The target is PcaR, the Pca regulon transcriptional regulator from Alphaproteobacteria.

Target sequence: MSDKDPYSVPGLVRGLTLLQTFTPQRPEQTMAQLAQTLGITRSAVFRTVHTLVQEGFLLPVRDGNHFRLGPAVLRVSYGYLASRELLEVAQKPLEALRDAQDWSGHLGVLDGRHILYLIRLPASDGLSSLVHVGSRLPATMTAMGRVLLSRKTEPQIRRLLEGQPKAATEKALAAWRKDSASPSVIHNGSFETGLCSVAAPIHDMSGEVVAAISATKQTDTVPASVEREVLKTAYAISRAMGWNAPAP

Starting nanobody binder, numbered sequentially along the chain: QVQLQESGGGLVQAGGSLRLSCAASERTLFDYLVGWFRQGPGKEREFAAAIFWIEGITYYADSVKGRFTISRDNDKNTVYLQMNSLKPDDTAVYYCAAAFYVSSPGALREEEADYWGQGTQVTVSS

Backbone model:
């Protein structure tokens, strides 16, 4: 919650928040649904929706009582994606990893304390990967997020976790200390879900970690061979990004 | 502090349905995995179902898959467990739990839960 920020523009925050309520599972919404979701008055949501329609970020559909995201959203997102060398160099190596191992492949970046998925490559047998491109999950709950957090300093981690209960923060810090000692983060399957993942960091030419890749599969454990191939793939992508470190 | 309060338990005939609710005290579950555990008579507490709040992605134990549905209502800051086709073996105290950190994606382990409700009794009679 940033309710003490004097530079915040509430109307702008409301508009940006409204746009983020649209998902593949909820691609269309009515004025009433938007008001309910945002917890604001109908007159406030009406003005926000009106502005977003005028600016092309929402489109009225059906009888004009439903709205969906408009093409201005794509223009903004495409400017971000087209400027990212990372996506260009990561695609083929991740496809090769998925095809060779039959594990789903992913690329993600940190966005605050969440992991934003930029590439999702499902395995051939229809694995139950539950994320989509553009999905945001808490970084503390994913192997990719853990890898990215593990390369931050302790003050940086504490700043990212501000507002969380002390017990939850200390649990995350304990995980951070463990993850910092390893080249990858492995999540083995639980008894009921069986979903395993392994993630490794991507470095750019400066040596900074800027992204992570992961492999996932519904199985009991992560084989050493899969971890090795994920690390090898992460290294290849990092080299393509200009990282000048010797091969592991 | 997040406080979790279960409701909706009770006595139901085999084959019947029941809906449990878990209300959180604050709108703080956005970044959490929230779920249900259950403990039957003489048994250890076991995982039943969980949901990632932000994306609405759900996970189920094999013993309840297809019969139970977990969902959430953002406006009420509440997680629901719809239990259909109930069996006597479903008799248990049902606990709501929430975790900020988990070791495996989509898995909620008992030792990873940061918050617990007090539990609500579900009894399924034949």
């Amino acid at each position: 919650m940033s309710d003490k920020d004097p530079y915040s523009v509430p109307g702008l925050v409301r508009g940006l928040t409204l746009l983020q309520t649209f998902t593949p599972q909820r691609p269309e919404q009515t004025m009433a649904q938007l008001a309910q979701t945002l917890g604001i008055t109908r007159s406030a949501v009406f003005r926000t929706v009106h502005t977003l329609v005028q600016e092309g970020f929402l489109l009225p559909v059906r009888d004009g009582n439903h709205f969906r995201l408009g093409p201005a959203v794509l223009r903004v997102s495409y400017g971000y994606l087209a400027s990212r060398e990372l996506l260009e160099v990561a695609q083929k190596p991740l496809e090769a990893l998925r095809d060779a191992q039959d594990w789903s492949g992913h690329l993600g970046v940190l966005d605050g304390r969440h992991i934003l998925y930029l590439i999702r490559l499902p395995a051939s047998d229809g694995l139950s990967s539950l994320v989509h491109v553009g999905s945001r999950l808490p970084a503390t709950m994913t192997a990719m997020g853990r890898v990215l957090l593990s390369r931050k300093t302790e003050p940086q981690i504490r700043r990212l976790l501000e507002g969380q209960p002390k017990a939850a923060t200390e649990k995350a810090l304990a995980a951070w200390r463990k993850d910092s000692a390893s080249p990858s983060v492995i999540h083995n399957g639980s008894f009921e879900t069986g979903l395993c993942s392994v993630a490794a960091p991507i470095h750019d030419m400066s040596g900074e970690v800027v992204a992570a890749i992961s492999a996932t599969k519904q199985t009991d454990t992560v084989p050493a061979s899969v971890e090795r191939e994920v690390l090898k793939t992460a290294y290849a992508i990092s080299r393509a990004m200009g990282w000048n470190a010797p091969a592991p | 502090q997040v406080q979790l309060q279960e409701s909706g338990g009770g006595l139901v005939q085999a084959g019947g349905s029941l809906r449990l609710s878990c209300a959180a005290s604050e709108r703080t579950l956005f970044d959490y995995l929230v779920g249900w555990f259950r403990q039957g008579p003489g048994k250890e507490r076991e995982f039943a179902a969980a949901i990632f709040w932000i994306e609405g992605i759900t996970y189920y134990a094999d013993s309840v898959k297809g019969r139970f549905t977990i969902s959430r209502d953002n406006d009420k800051n509440t997680v629901y467990l719809q239990m259909n086709s109930l069996k006597p073996d479903d008799t248990a105290v049902y606990y709501c739990a929430a975790a900020f950190y988990v070791s495996s994606p989509g898995a909620l382990r008992e030792e990873e839960a940061d918050y617990w409700g007090q539990g609500t009794q579900v009894t399924v009679s034949s």

All structures and binding outcomes described here are computed predictions, and none has been measured.

Carrying S103I in CDR3 of the binder, the complex is predicted to be less stable than with the starting sequence, which serves as the parent. The change replaces a small hydroxyl-bearing side chain with a branched hydrophobic one. Neither sequence settles into a reliable pose on the target, so no particular contact can account for the difference. S103 is retained.

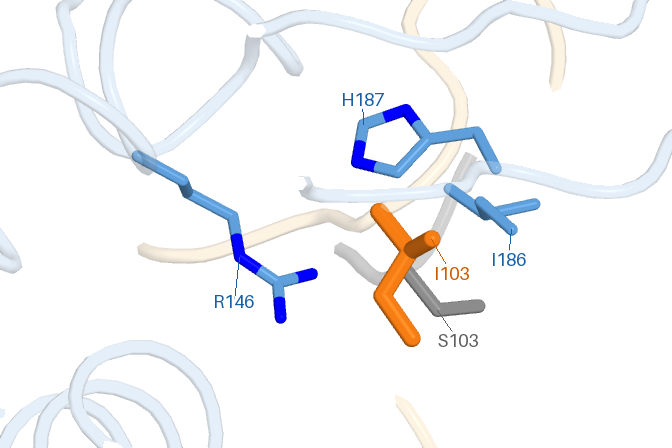
S103I near target R146, I186 and H187, with the old side chain in gray, the new one in orange and target residues in blue. Each close-up shows one of several predicted models, with close polar atoms joined by dashes; only those that persist from model to model count as bonds in the text.

V102E, at the neighboring CDR3 position, is predicted to be unfavorable for binding relative to the parent sequence. Glutamate brings a negative charge to a position that was small and nonpolar. Such a charge is generally costly to bury without a partner, but the binder's placement is uncertain both before and after the change, and the cause remains open. The parent keeps V102.

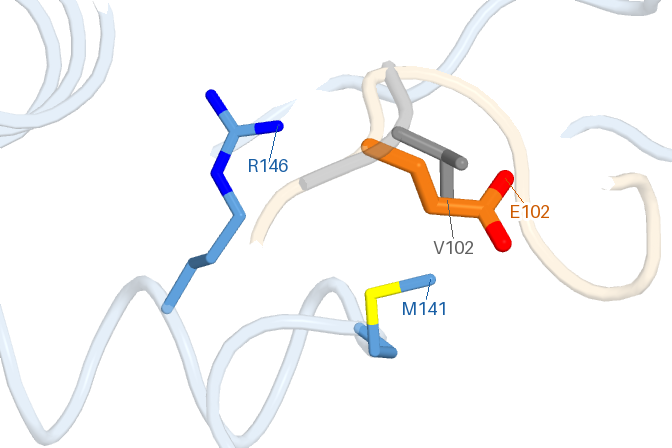
V102E with target M141 and R146.

Judged against the parent sequence, Y101F in CDR3 confers greatly improved predicted binding. With tyrosine, the binder has no well-defined position on the target. With phenylalanine a pose emerges, in which the ring rests against target T140 and the helical residues R146, K171, A172 and A175. The alanines, the threonine methyl group and the aliphatic stems of arginine and lysine can together form a largely nonpolar seat. The two rings differ only by a hydroxyl, which suggests that this group is too bulky or too polar for the site. Y101F is carried forward.

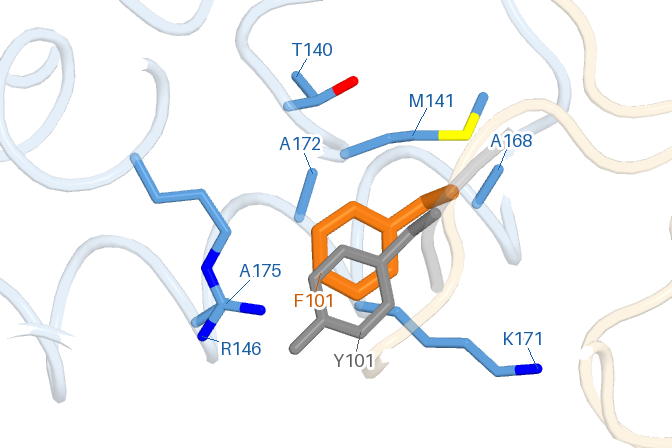
Y101F among target T140, M141, R146, A168, K171, A172 and A175.

In comparison to the parent sequence, the binder carrying P105E in CDR3 shows a gain in predicted affinity. P105 lies against H187, on a target strand. E105 instead contacts target T142 and makes a backbone hydrogen bond to H187. Elsewhere, binder F47 gains contact with target T193 and binder S104 with H187, while the contact of binder D31 with target H114 and the backbone hydrogen bond of binder G106 to T193 are lost.

Proline has no amide hydrogen and restricts the backbone, so removing it may let the loop pair more readily with the strand. No salt bridge appears, and the benefit need not come from glutamate's charge. The parent becomes Y101F+P105E.

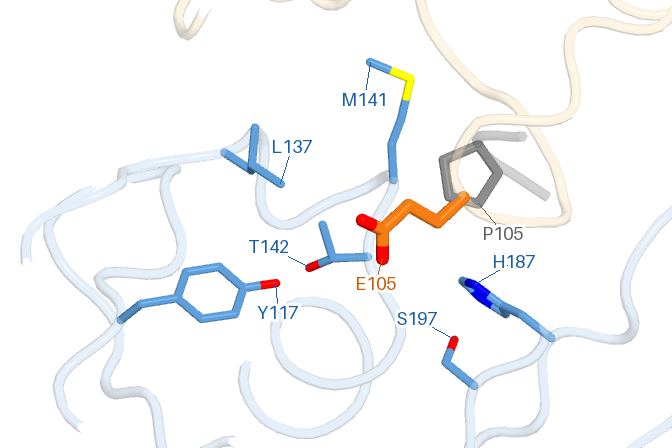
P105E with target Y117, L137, M141, T142, H187 and S197.

With the CDR3 change A107K, the binder's predicted affinity falls sharply below that of the parent sequence. A107 only grazes S190, in a target loop, whereas K107 lies against this serine and hydrogen bonds to it. However, binder F47 loses target T193, and binder S104 loses target H187. The long, charged side chain may obtain its local bond at the cost of shifting the surrounding interface. A107 is retained.

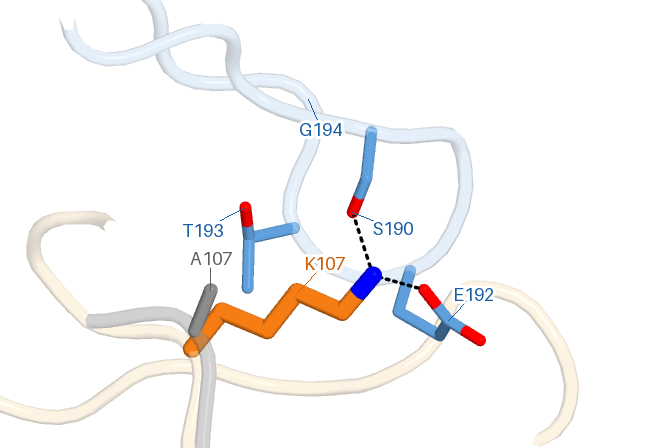
A107K beside target S190, E192, T193 and G194.

Carrying F100I in CDR3, the modelled complex appears much less stable than that of the parent sequence. F100 sits against target L161, Q164 and A168, a patch formed by helical residues and the loop between them. With isoleucine, the binder no longer adopts a dependable pose. Both side chains are hydrophobic, so the result suggests that the patch needs the reach or flat face of the ring. The parent keeps F100.

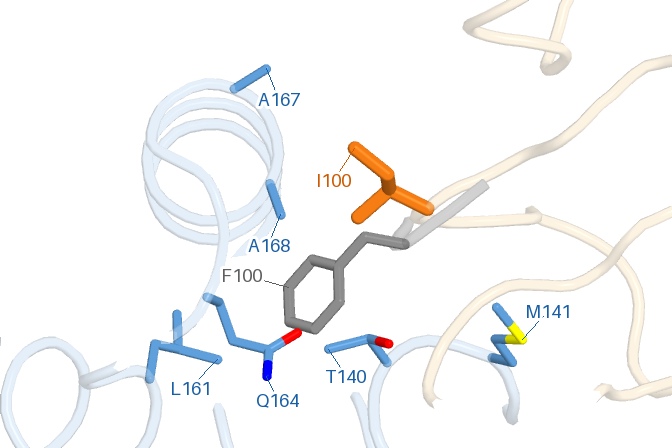
F100I with target T140, M141, L161, Q164, A167 and A168.

L33Y, in CDR1, is predicted to be strongly unfavorable for binding relative to the parent sequence. L33 makes a nonpolar contact with M141, a target loop residue that binder F52 and V102 also touch. The tyrosine variant has no reliable pose. A larger, rigid ring with a polar tip may not fit among the side chains gathered around this methionine. The change is discarded.

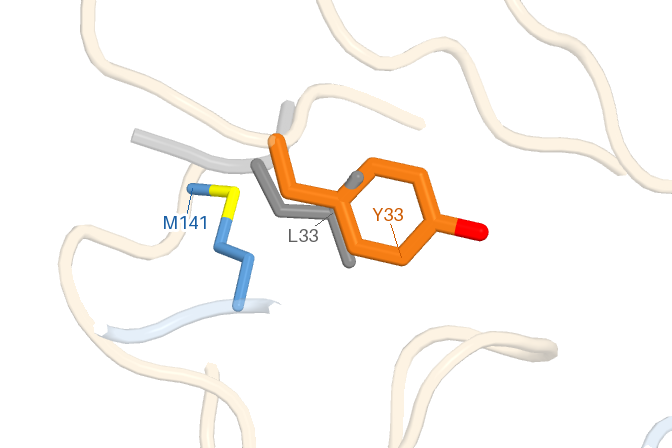
L33Y next to target M141.

Judged against the parent sequence, A107P in CDR3 confers greatly diminished predicted binding. The faint contact of alanine with target S190 gives way to a proline with no persistent target contact. Binder D31 regains target H114, but binder F47, I57 and V102 lose target T193, V131 and M141, respectively. Proline may constrain the loop in a way that alters how the whole binder sits. Lysine and proline both disturb contacts away from position 107, which suggests that alanine suits it by being small and leaving the backbone unconstrained. A107 stays in the parent.

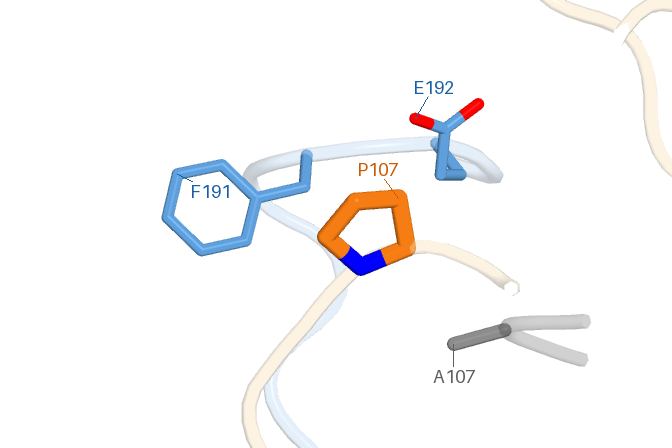
A107P near target F191 and E192, with the old binder overlaid on the new pose.

In comparison to the parent sequence, the binder carrying S104G in CDR3 shows a large loss of predicted affinity. S104 rests on target H187, which glycine scarcely reaches. The flanking backbone hydrogen bonds also disappear, from binder S103 to target R146 and from binder E105 to H187, as does the contact of binder F52 with target P138. A new hydrogen bond from binder R27 to the backbone of target G163 does not compensate. Glycine removes the side chain and adds flexibility, probably loosening a segment that binds largely through its main chain. S104 is retained.

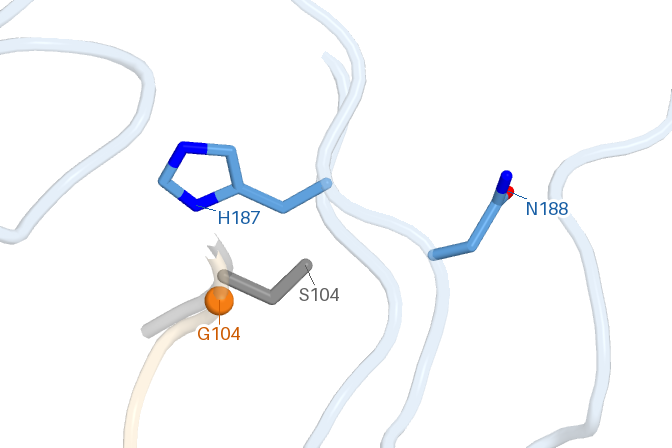
S104G with target H187 and N188.

When the binder is modified by D114Y, near the end of CDR3, its predicted affinity falls far below that of the parent sequence. D114 contacts P165 in a target loop. Although aromatic rings often stack well on proline, the tyrosine variant cannot be placed on the target with confidence. The added bulk or the lost charge could be responsible, and the contacts do not distinguish between them. The parent keeps D114.

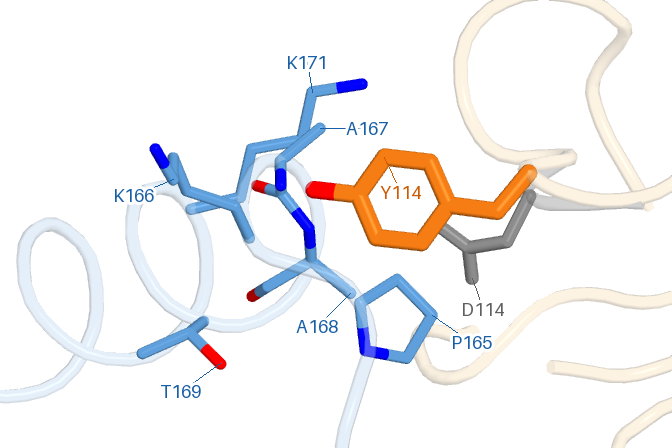
D114Y near target P165, K166, A167, A168, T169 and K171, with the variant overlaid on the parent's pose.

Carrying Y32F in CDR1, the complex is predicted to be much less stable than that of the parent sequence. Y32 hydrogen bonds to target Q164, while F32, lacking the hydroxyl, lies against target P165 instead. Binder R27 gains a hydrogen bond to the backbone of target G163, and binder F100 gains both packing and a backbone hydrogen bond with target T140. Meanwhile, binder S103 loses its backbone bond to target R146, and binder S104 loses target H187.

The hydroxyl thus seems to help hold the binder in register. The same tyrosine-to-phenylalanine change that helps at position 101 is costly here, where the hydroxyl has a polar partner. Y32 is retained.

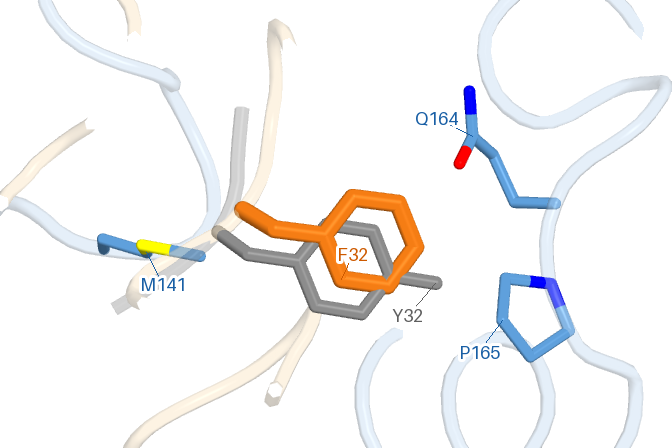
Y32F with target M141, Q164 and P165.

E55L, in CDR2, is predicted to be highly unfavorable for binding compared with the parent sequence. E55 lies along a target strand, touching S135 and L137 and hydrogen bonding to the backbone of R136. With leucine, no well-defined pose remains. Leucine could supply nonpolar contact but cannot accept a hydrogen bond through its side chain, so it may leave a polar group on the strand covered and unpaired. The change is discarded.

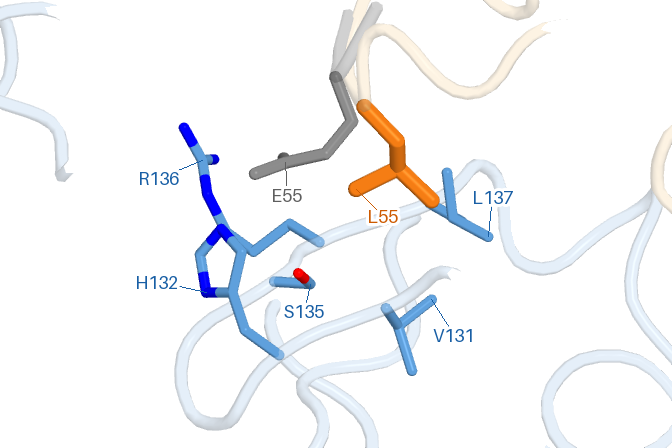
E55L near target V131, H132, S135, R136 and L137, with the variant overlaid on the parent's pose.

Judged against the parent sequence, F100S in CDR3 confers much weaker predicted binding. Serine is small and polar, with little surface to replace the ring's contacts with target L161, Q164 and A168, and the binder's placement again becomes uncertain. Since isoleucine also fares poorly, the likeliest reading is that this position needs a large aromatic surface, which neither replacement provides. F100 stays in the parent.

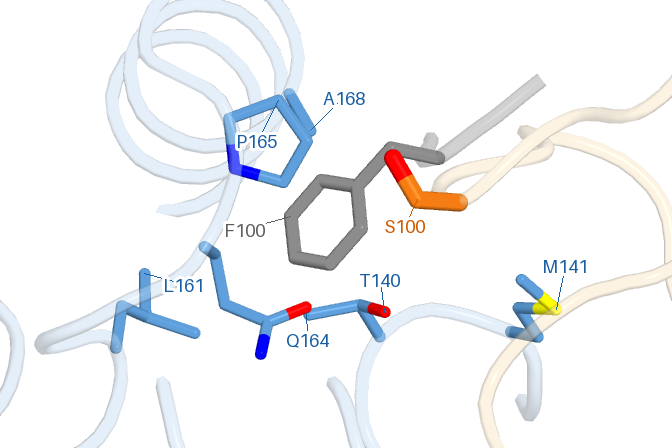
F100S with target T140, M141, L161, Q164, P165 and A168.

In comparison to the parent sequence, the binder carrying F52Y in CDR2 shows essentially no change in predicted affinity. Both rings sit against target L137, P138 and M141, and tyrosine adds a hydrogen bond to the backbone of M141. Binder D75 also gains a hydrogen bond to target T37, and binder E105 gains contact with target L195. The shared ring probably does most of the work, with the new bond perhaps only repaying the cost of removing the hydroxyl from water. The parent keeps F52.

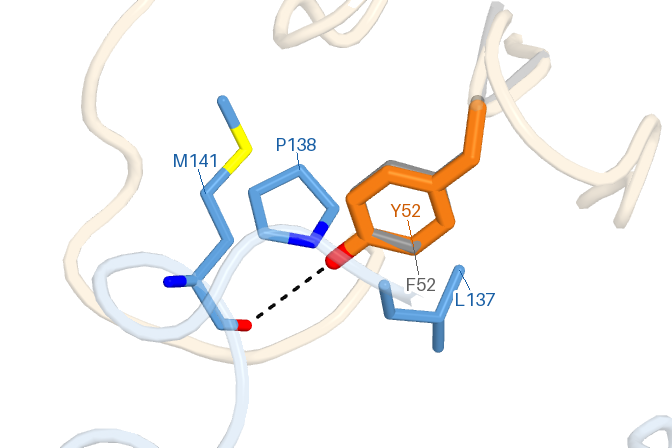
F52Y against target L137, P138 and M141.

With the CDR3 change E112D, the binder's predicted affinity rises above that of the parent sequence. E112 makes only marginal contact with target K171, whereas D112 forms a salt bridge with it. Aspartate keeps the negative charge on a side chain shorter by one methylene, which plausibly places the carboxylate better and leaves less flexibility to lose on binding. The same lysine also borders binder F101, so it offers both nonpolar contact and a charge partner. E112D is carried forward.

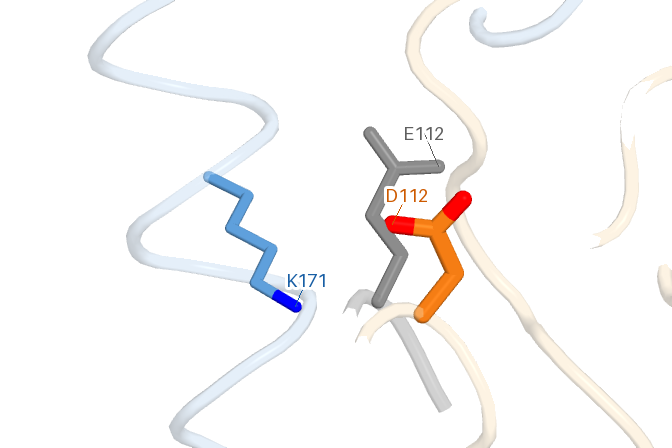
E112D with target K171.

The best design overall is Y101F+P105E+E112D. Its predicted binding is far better than that of the starting sequence, and its interface is modelled with moderate confidence.

Final sequence: QVQLQESGGGLVQAGGSLRLSCAASERTLFDYLVGWFRQGPGKEREFAAAIFWIEGITYYADSVKGRFTISRDNDKNTVYLQMNSLKPDDTAVYYCAAAFFVSSEGALREEDADYWGQGTQVTVSS

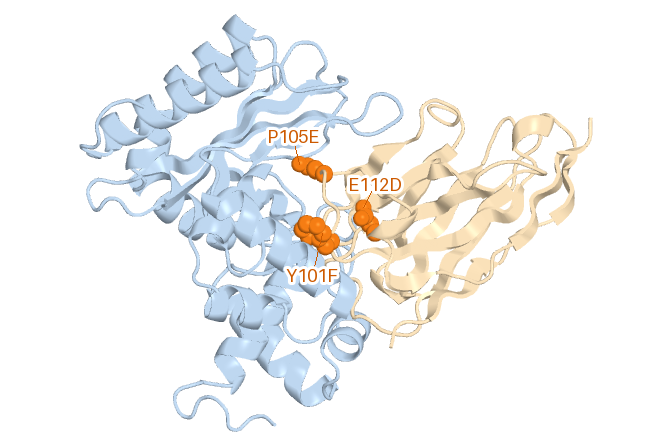
The whole final complex, with the target in pale blue, the binder in pale orange and the side chains that differ from the start as orange spheres.

The predictions favor a binder that presents two adjacent phenylalanines from CDR3: F100 against target L161, Q164 and A168, and F101 against target T140, R146, A168, K171, A172 and A175. Around target M141, they favor keeping nonpolar L33 and V102, together with a ring at binder position 52, where phenylalanine and tyrosine serve about equally. Binder S103, S104 and E105 are best left able to lie along target H187, with backbone hydrogen bonds to it and to target R146.

The favored polar partners are binder Y32 for target Q164, binder E55 for the backbone of target R136, and a short acidic side chain at binder position 112 for target K171. The final model also pairs binder D31 with target R113 and H114, and framework D75 with target R26, although neither binder position is tested by a change.

On the binder, the predictions argue against tyrosine at 33, 101 or 114, smaller nonaromatic residues at 100, glycine at 104, proline at 105, and lysine or proline at 107. They also disfavor removing the hydrogen-bonding groups at 32 and 55. An added hydrogen bond is not enough on its own, and changes that gain one while displacing the CDR3 segment from target H187 are predicted to weaken binding.